The target is the gene transfer agent family protein from Oceaniovalibus sp. ACAM 378.

Target sequence: MANALKGEVAVTVAGKVWILLMDFNAMCAFEEETKLKVTEFMDQMENGGDLSAIHIRAFIWCMLLERQPDATKKDAGRVLSEDPDALTRALGAAFPDAEADTEEAPGEAKAAQG

Starting nanobody, numbered sequentially along the chain: QVKLEESGGGSVQTGGSLRLTCAASGRIFILDAIGWFRQAPGKEREFVSGIRRLTGDTGYADSVKGRFTISRDNAKNTVDLQMNSLKPEDTAIYYCAAKGVLRRGRGAEQYAYWGQGTQVTVSS

Computed backbone of the complex, before any changes:
């Protein structure tokens, strides 16, 4: 079961639940796997760079390792294919956007504007 | 690569309405927010409205609150801006723009993806 308060995101593929977590260990695993700096990869994603499919899959794979240490790159590819938005949800959970007009009010009440 | 295409611009009299549509294609799963900026002659681009693609949270510039409504259709990968009670000062080129989840704020510099723009003209 994914713990959203810890930044975990769940994806179901063929009846199995996969838990994504973008944390420091996932970033380290990405750098070990790809030999790229994770900050440069994320900057390229932000700036409209032409991202390698292999690196996108590696990024997902590294997010699986905390809860699924035996996950394969093929598993990561299937997770991405089933729910491509899971990548953005996991990054959003790890790096919240503080835009005032696009966030829920403190205390979880919806504002009259929303 | 992400591509944004605007449609729905045109001319209308004061008090009229227009609906703009932004269609997103390509690797859109890297995007967090899609929104609208506008640029009047001799002015800088200014934020009009934005919507977070996955949560649906919306934001509006003060000058358009209550008159404009942004909405999304994730099945079509489109974002619409319904513009009501239009005024001559709303005349501008309207641009669809998008940014990833790691960008912060409403500044145009935070948006990496831009459409070609669509003209909206509001006459007296």
């Amino acid at each position: 079961m994914a713990n959203a308060l810890k930044g975990e995101v769940a994806v179901t593929v063929a009846g199995k639940v996969w838990i994504l977590l973008m944390d420091f260990n996932a970033m380290c695993a990405f750098e070990e796997e790809t030999k790229l700096k994770v900050t440069e990869f994320m900057d390229q994603m932000e700036n409209g760079g032409d991202l390698s499919a292999i690196h996108i899959r590696a990024f997902i794979w590294c997010m699986l390792l905390e809860r699924q240490p035996d996950a394969t790159k093929k598993d990561a590819g299937r997770v991405l294919s089933e729910d491509p938005d899971a990548l953005t949800r996991a990054l959003g959970a790890a790096f919240p956007d503080a835009e005032a007009d696009t966030e829920e009010a403190p205390g979880e009440a919806k504002a009259a504007q929303g | 690569q992400v591509k944004l295409e605007e449609s729905g611009g045109g001319s209308v009299q004061t008090g009229g309405s227009l609906r703009l549509t932004c269609a997103a294609s390509g690797r859109i799963f890297i995007l967090d927010a899609i929104g609208w900026f506008r640029q009047a002659p001799g002015k800088e681009r200014e934020f009009v409205s934005g919507i977070r693609r996955l949560t649906g949270d919306t934001g509006y510039a003060d000058s358009v609150k209550g008159r404009f409504t942004i909405s999304r259709d994730n099945a079509k990968n489109t974002v619409d801006l319904q513009m009501n009670s239009l005024k001559p000062e709303d005349t501008a080129i309207y641009y669809c723009a998008a940014k990833g989840v790691l960008r912060r704020g409403r500044g145009a510099e935070q948006y990496a993806y831009w459409g070609q723009g669509t003209q909206v003209t509001v006459s007296s």

Every structure and outcome here comes from computational prediction, and none has been measured in an experiment.

Q: What does I30L, in the binder's CDR1, do?

A: It is predicted to improve binding. Isoleucine rests against target M45, whereas leucine reaches both M45 and L51, so its different branching probably suits this hydrophobic patch. The binder moves, and its Y113 loses a hydrogen bond to the target's M45 backbone, but this candidate becomes the best design so far.

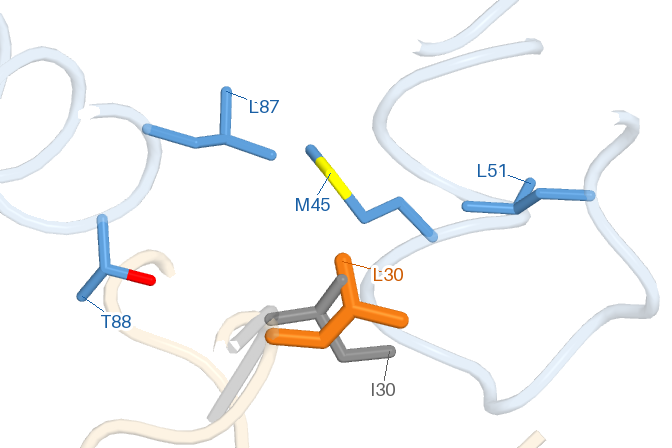
I30L near target M45 and L51, with the old side chain gray, the new one orange and target residues blue. Each close-up shows one of several predicted models, with close polar atoms joined by dashes; the text follows the consensus of the predictions, so the two can differ.

Q: How does D32F, further along CDR1, compare?

A: Predicted affinity is far lower. The aspartate only grazes target T88, yet with phenylalanine the binder can no longer be placed reliably. So light a contact does not explain the loss; perhaps the aspartate supports the loop's shape. D32 stays.

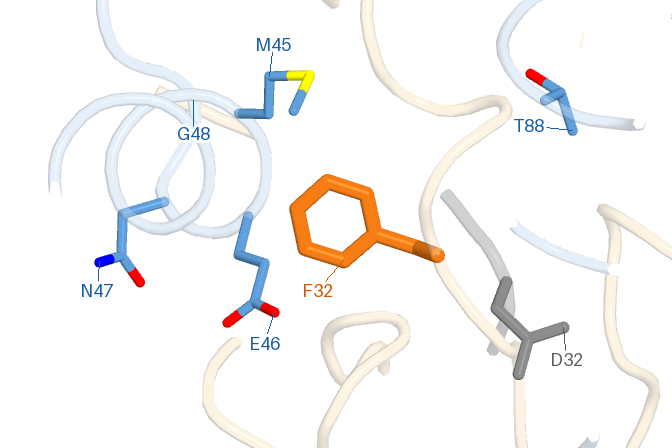
D32F with target M45, E46 and T88.

Q: What happens when R106E reverses a charge in CDR3?

A: Predicted affinity is about the same. The arginine has no consistent partner, and the glutamate merely brushes target E108 as the binder shifts. The position seems peripheral, and the mutation is not kept.

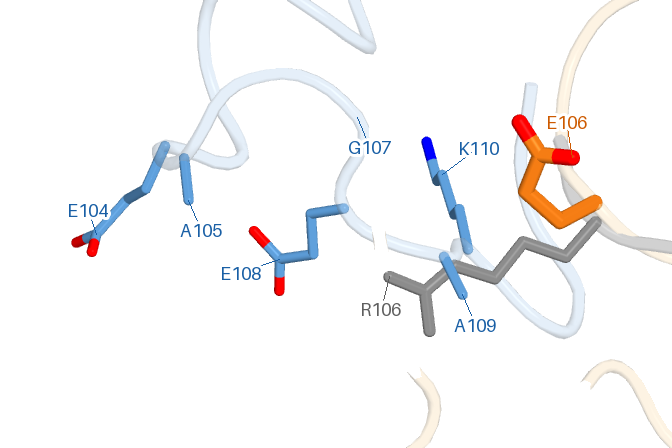
R106E near target E104 and E108.

Q: What about G59L in CDR2?

A: This candidate is expected to bind about as well as the best design so far. Glycine makes no lasting contact, and leucine just reaches target P106 in an altered pose, probably burying too little surface to matter. It is set aside.

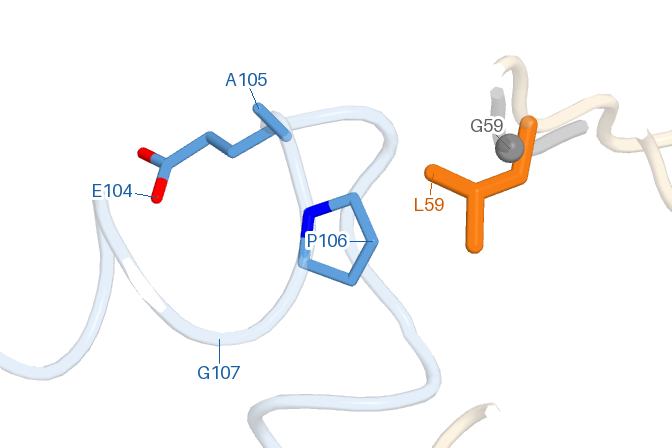
G59L beside target A105 and P106.

Q: How does T55R, also in CDR2, fare?

A: No real change in binding is predicted. Neither threonine nor arginine engages the target consistently, so the added charge appears to have no partner. T55 remains.

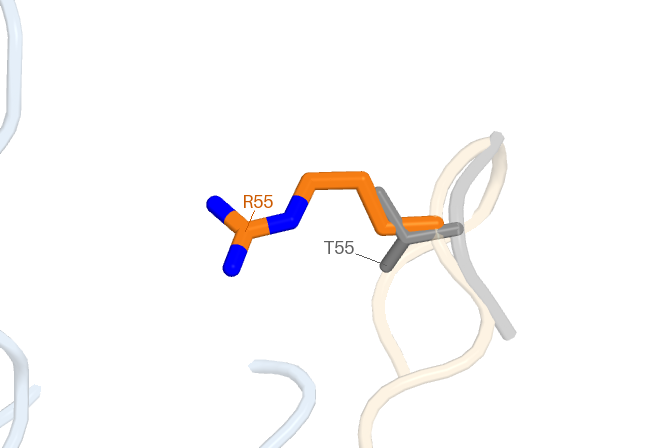
T55R, with no target residue close enough to draw.

Q: And D57T, in the same loop?

A: Predicted affinity hardly moves. The aspartate lies near the like charge of target E108, while threonine lightly touches target T102. The binder shifts, and its R106 meets target E103 and hydrogen-bonds to that residue's backbone. Removing the negative charge is apparently not enough, and the candidate is dropped.

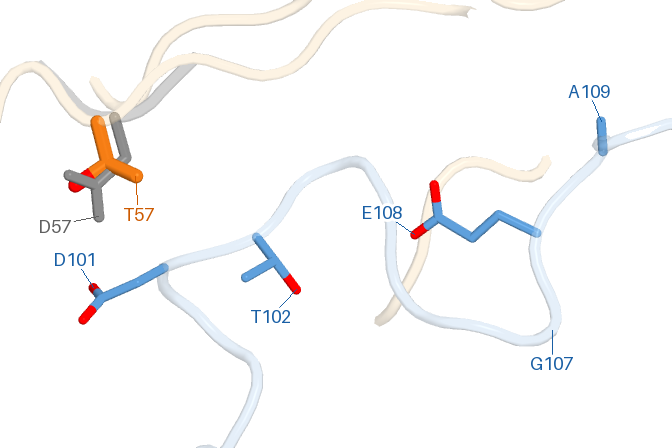
D57T near target T102 and E108.

Q: What does D32L do in CDR1?

A: It is predicted to impair binding severely. The aspartate's faint contact with target T88 gives way to a complex too uncertain to interpret. Both larger, nonpolar replacements fare alike, suggesting that this position needs small size, polarity or the charge itself. D32 stays.

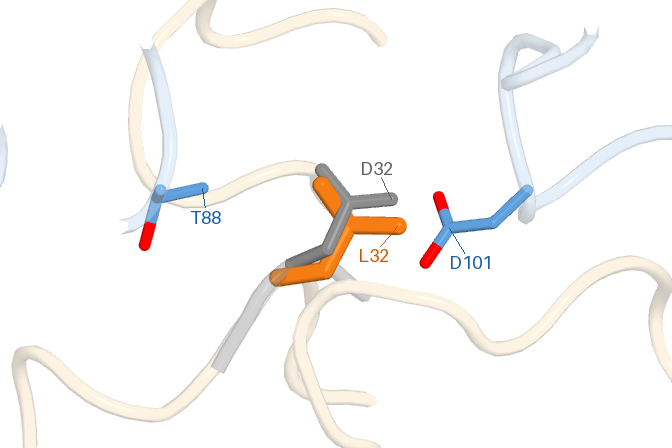
D32L with target T88 and D101.

Q: What comes of D57H+V101E, in CDR2 and CDR3?

A: This is expected to be a much weaker binder, and it is discarded. Beforehand, D57 sits near target E108 and V101 lies against target T88 and L91; afterwards, no dependable arrangement emerges. Pressing a charge against leucine is a plausible cost, but neither mutation is tested alone, so the blame cannot be assigned.

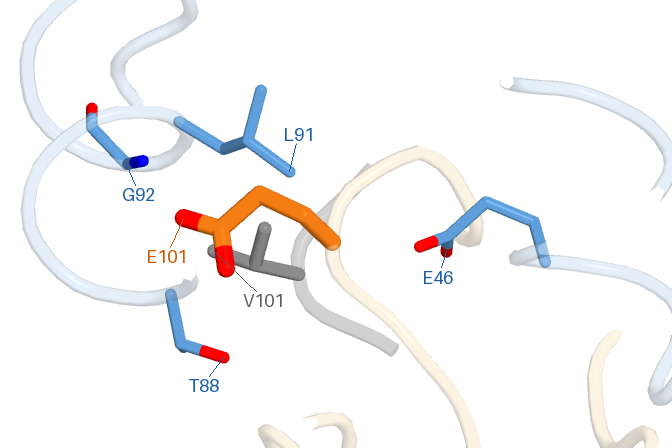
V101E, laid onto the earlier design's pose, with target T88 and L91.

Q: How does R27Y in CDR1 affect the design?

A: Predicted affinity is lower. Arginine both leans on target I56 and hydrogen-bonds to the target's L51 backbone, while tyrosine keeps only the I56 contact. The binder shifts and its Y113 regains the bond to target M45, but that seems not to replace the arginine's. R27 is retained.

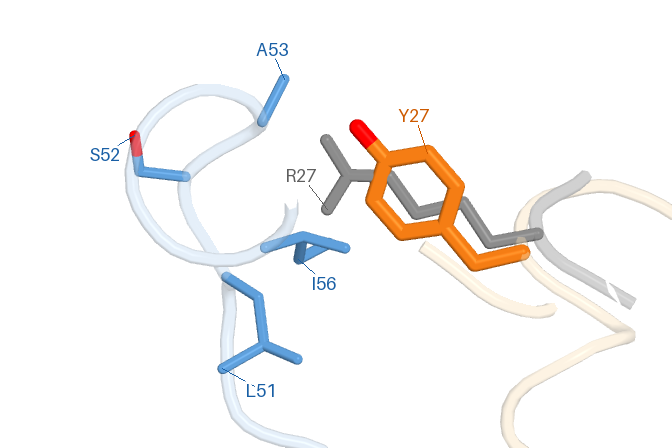
R27Y beside target L51 and I56.

Q: What is the effect of D57K+R106E, in CDR2 and CDR3?

A: The pair is predicted to improve binding, and both mutations join the best design so far. Position 57 no longer holds a negative charge near target E108, though neither new side chain has a stable contact in the shifted pose. Since R106E alone is neutral, as is D57T, lysine's attraction to this acidic stretch of the target is a reasonable guess. D57K is not tested alone, however, so the gain may need both.

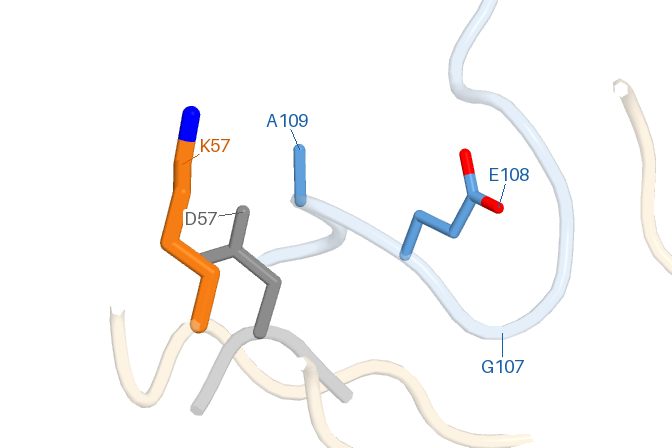
D57K near target G107, E108 and A109.

Q: What does T55R do on this new background?

A: Binding is predicted to be essentially unchanged. The binder repositions, but this CDR2 residue still finds no regular partner as either threonine or arginine. Positive charge apparently needs the right location, and the mutation is left out.

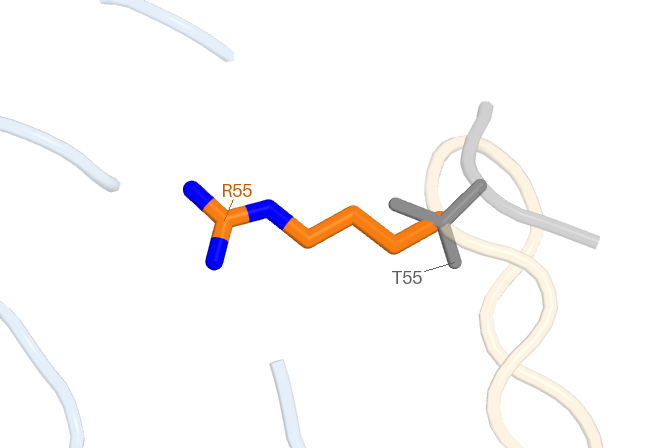
T55R on the new background, with no target residue near enough to show.

Q: What about R53Q in CDR2?

A: Predicted affinity is much lower. Arginine forms a salt bridge with target D85, and with glutamine the complex has no trustworthy arrangement. Glutamine is polar but shorter and uncharged, which suggests that the ion pair anchors the binder. R53 stays.

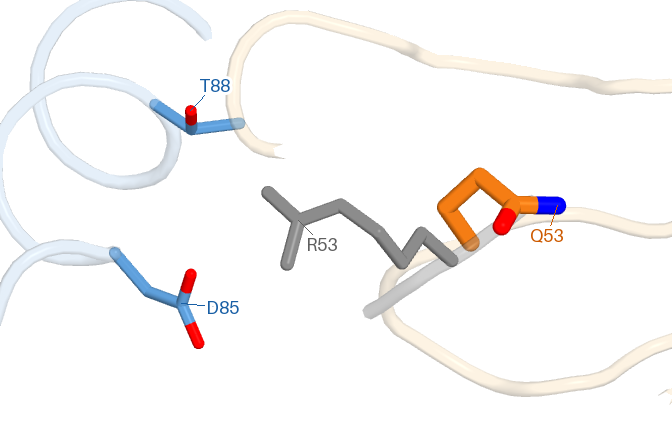
R53Q with target D85 and T88.

Q: How does Y113F, at the end of CDR3, compare?

A: It is expected to be a comparable binder. Either ring lies against target G48, so the hydroxyl looks dispensable. As the pose adjusts, binder L30 leaves target L51 and binder R52 loses its salt bridge to target D97, with no clear net cost. The mutation is not adopted.

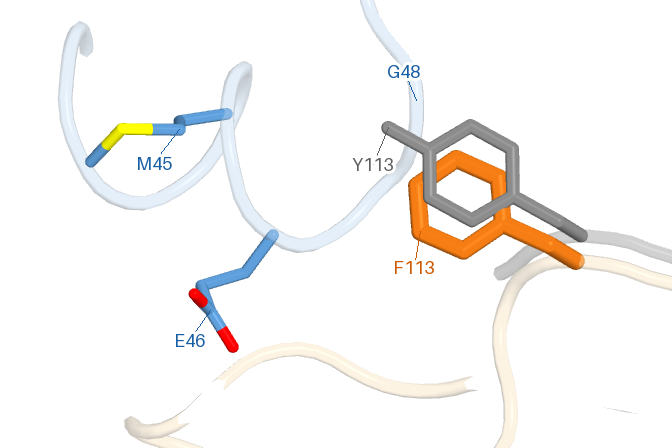
Y113F beside target M45, E46 and G48.

Q: What follows from L31K in CDR1?

A: A much weaker binder is expected. Leucine only skims target T88, whereas lysine hydrogen-bonds to the backbone of target M45 and E46. The binder moves and its Y113 bonds to the target's G48 backbone, but its L30 loses target L51 and its R103 loses a bond to the target's E46 backbone. The new hydrogen bonds seem to come at the expense of a better fit, so L31 stays.

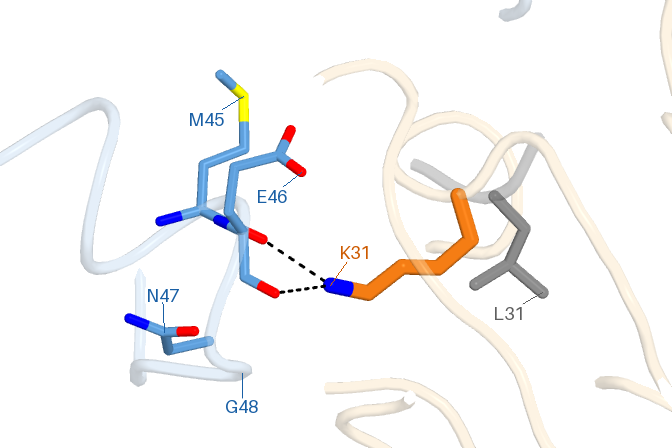
L31K near target M45 and E46.

Q: What does T58Y+G105S, in CDR2 and CDR3, do?

A: It is predicted to impair binding. Neither original side chain has a persistent contact, nor does the serine, and the tyrosine only brushes target E103, E104, A105 and E108 in a changed pose. These contacts do not explain the loss, which could come from either mutation. Neither is kept.

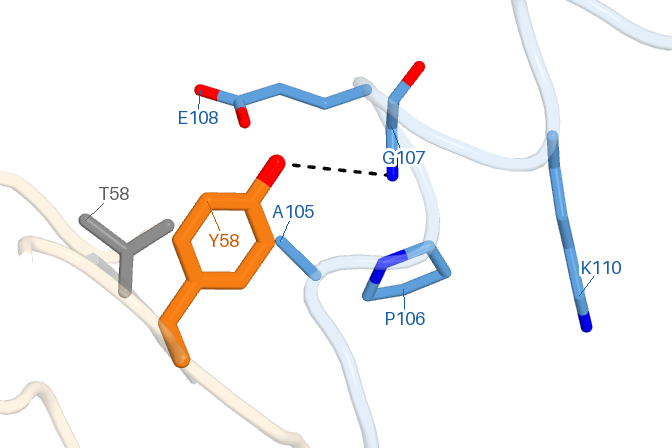
T58Y near target A105, P106 and E108.

Q: How does R52Y in CDR2 fare?

A: Predicted affinity is lower. Arginine's salt bridge to target D97 is traded for tyrosine's contacts with target A105 and P106, and the binder shifts. A positive charge probably suits these acidic surroundings better, although Y113F loses the same bridge without evident harm. R52 remains.

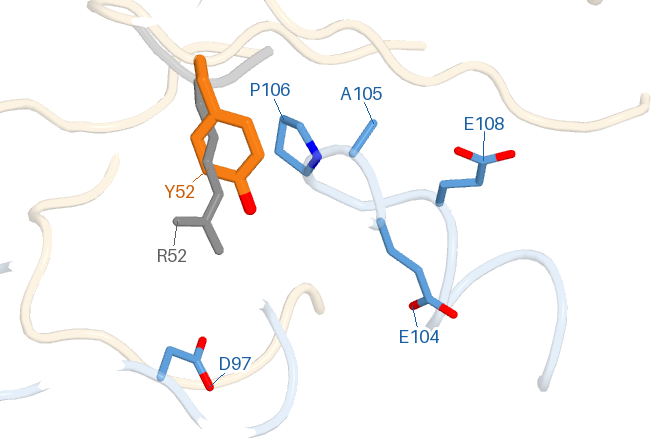
R52Y with target D97, A105 and P106.

Q: And G59K, in CDR2?

A: This is expected to be a stronger binder, and the mutation is kept. Glycine has no regular contact, while lysine just reaches target E99. Leucine here makes no difference on an earlier background, so attraction to the acidic segment is a likelier explanation than bulk, though the direct contact is slight.

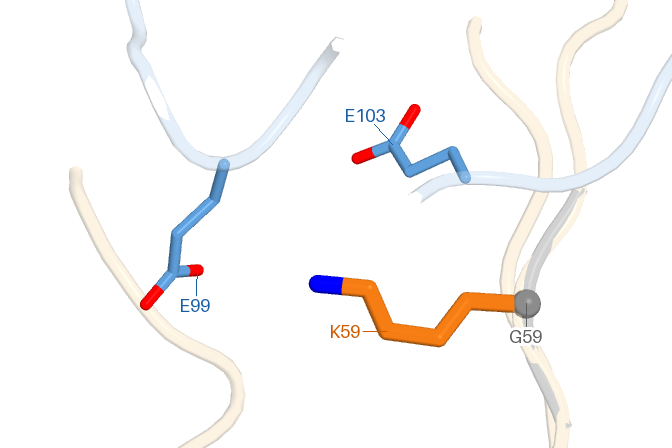
G59K near target E99 and E103, with the old binder laid onto the new pose.

The best design overall carries I30L+D57K+G59K+R106E. Its modelled interface is confident, and its predicted affinity is far higher than that of the starting nanobody.

Final sequence: QVKLEESGGGSVQTGGSLRLTCAASGRIFLLDAIGWFRQAPGKEREFVSGIRRLTGKTKYADSVKGRFTISRDNAKNTVDLQMNSLKPEDTAIYYCAAKGVLRRGEGAEQYAYWGQGTQVTVSS

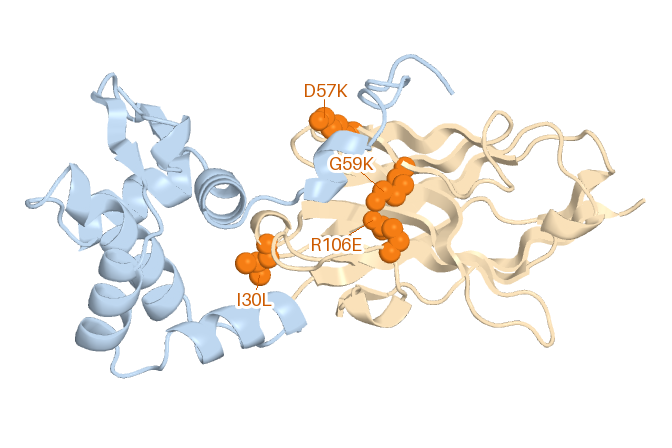
The final complex, with the target pale blue, the binder pale orange and the side chains that differ from the start as orange spheres.

For this target, the predictions favor hydrophobic contacts flanked by well-placed positive charges. Binder F29 covers target I56, P84 and L87, and leucine at binder position 30 spans target M45 and L51. In CDR3, V101 meets target T88 and L91, and L102 meets target M42, E46 and F95. Binder R103 hydrogen-bonds to target E46 and N47, and binder R104 to the backbone of target F95 and P96. Of these, only position 30 is varied alone. Binder position 113 accepts either tyrosine or phenylalanine against target G48.

Arginine is favored at binder position 27 for the target's L51 backbone, at 53 for target D85, and at 52 for target D97 and E103. Lysine is favored at 59 and, in company with E106, at 57, where it ends up against target E103 and bonded to the target's A100 backbone. Extra charge at 55 brings no predicted benefit.

The predictions argue against large nonpolar residues at binder position 32, lysine at 31, glutamine at 53 and tyrosine at 27 or 52. They also disfavor the pairs D57H+V101E and T58Y+G105S, without showing which member of each is responsible.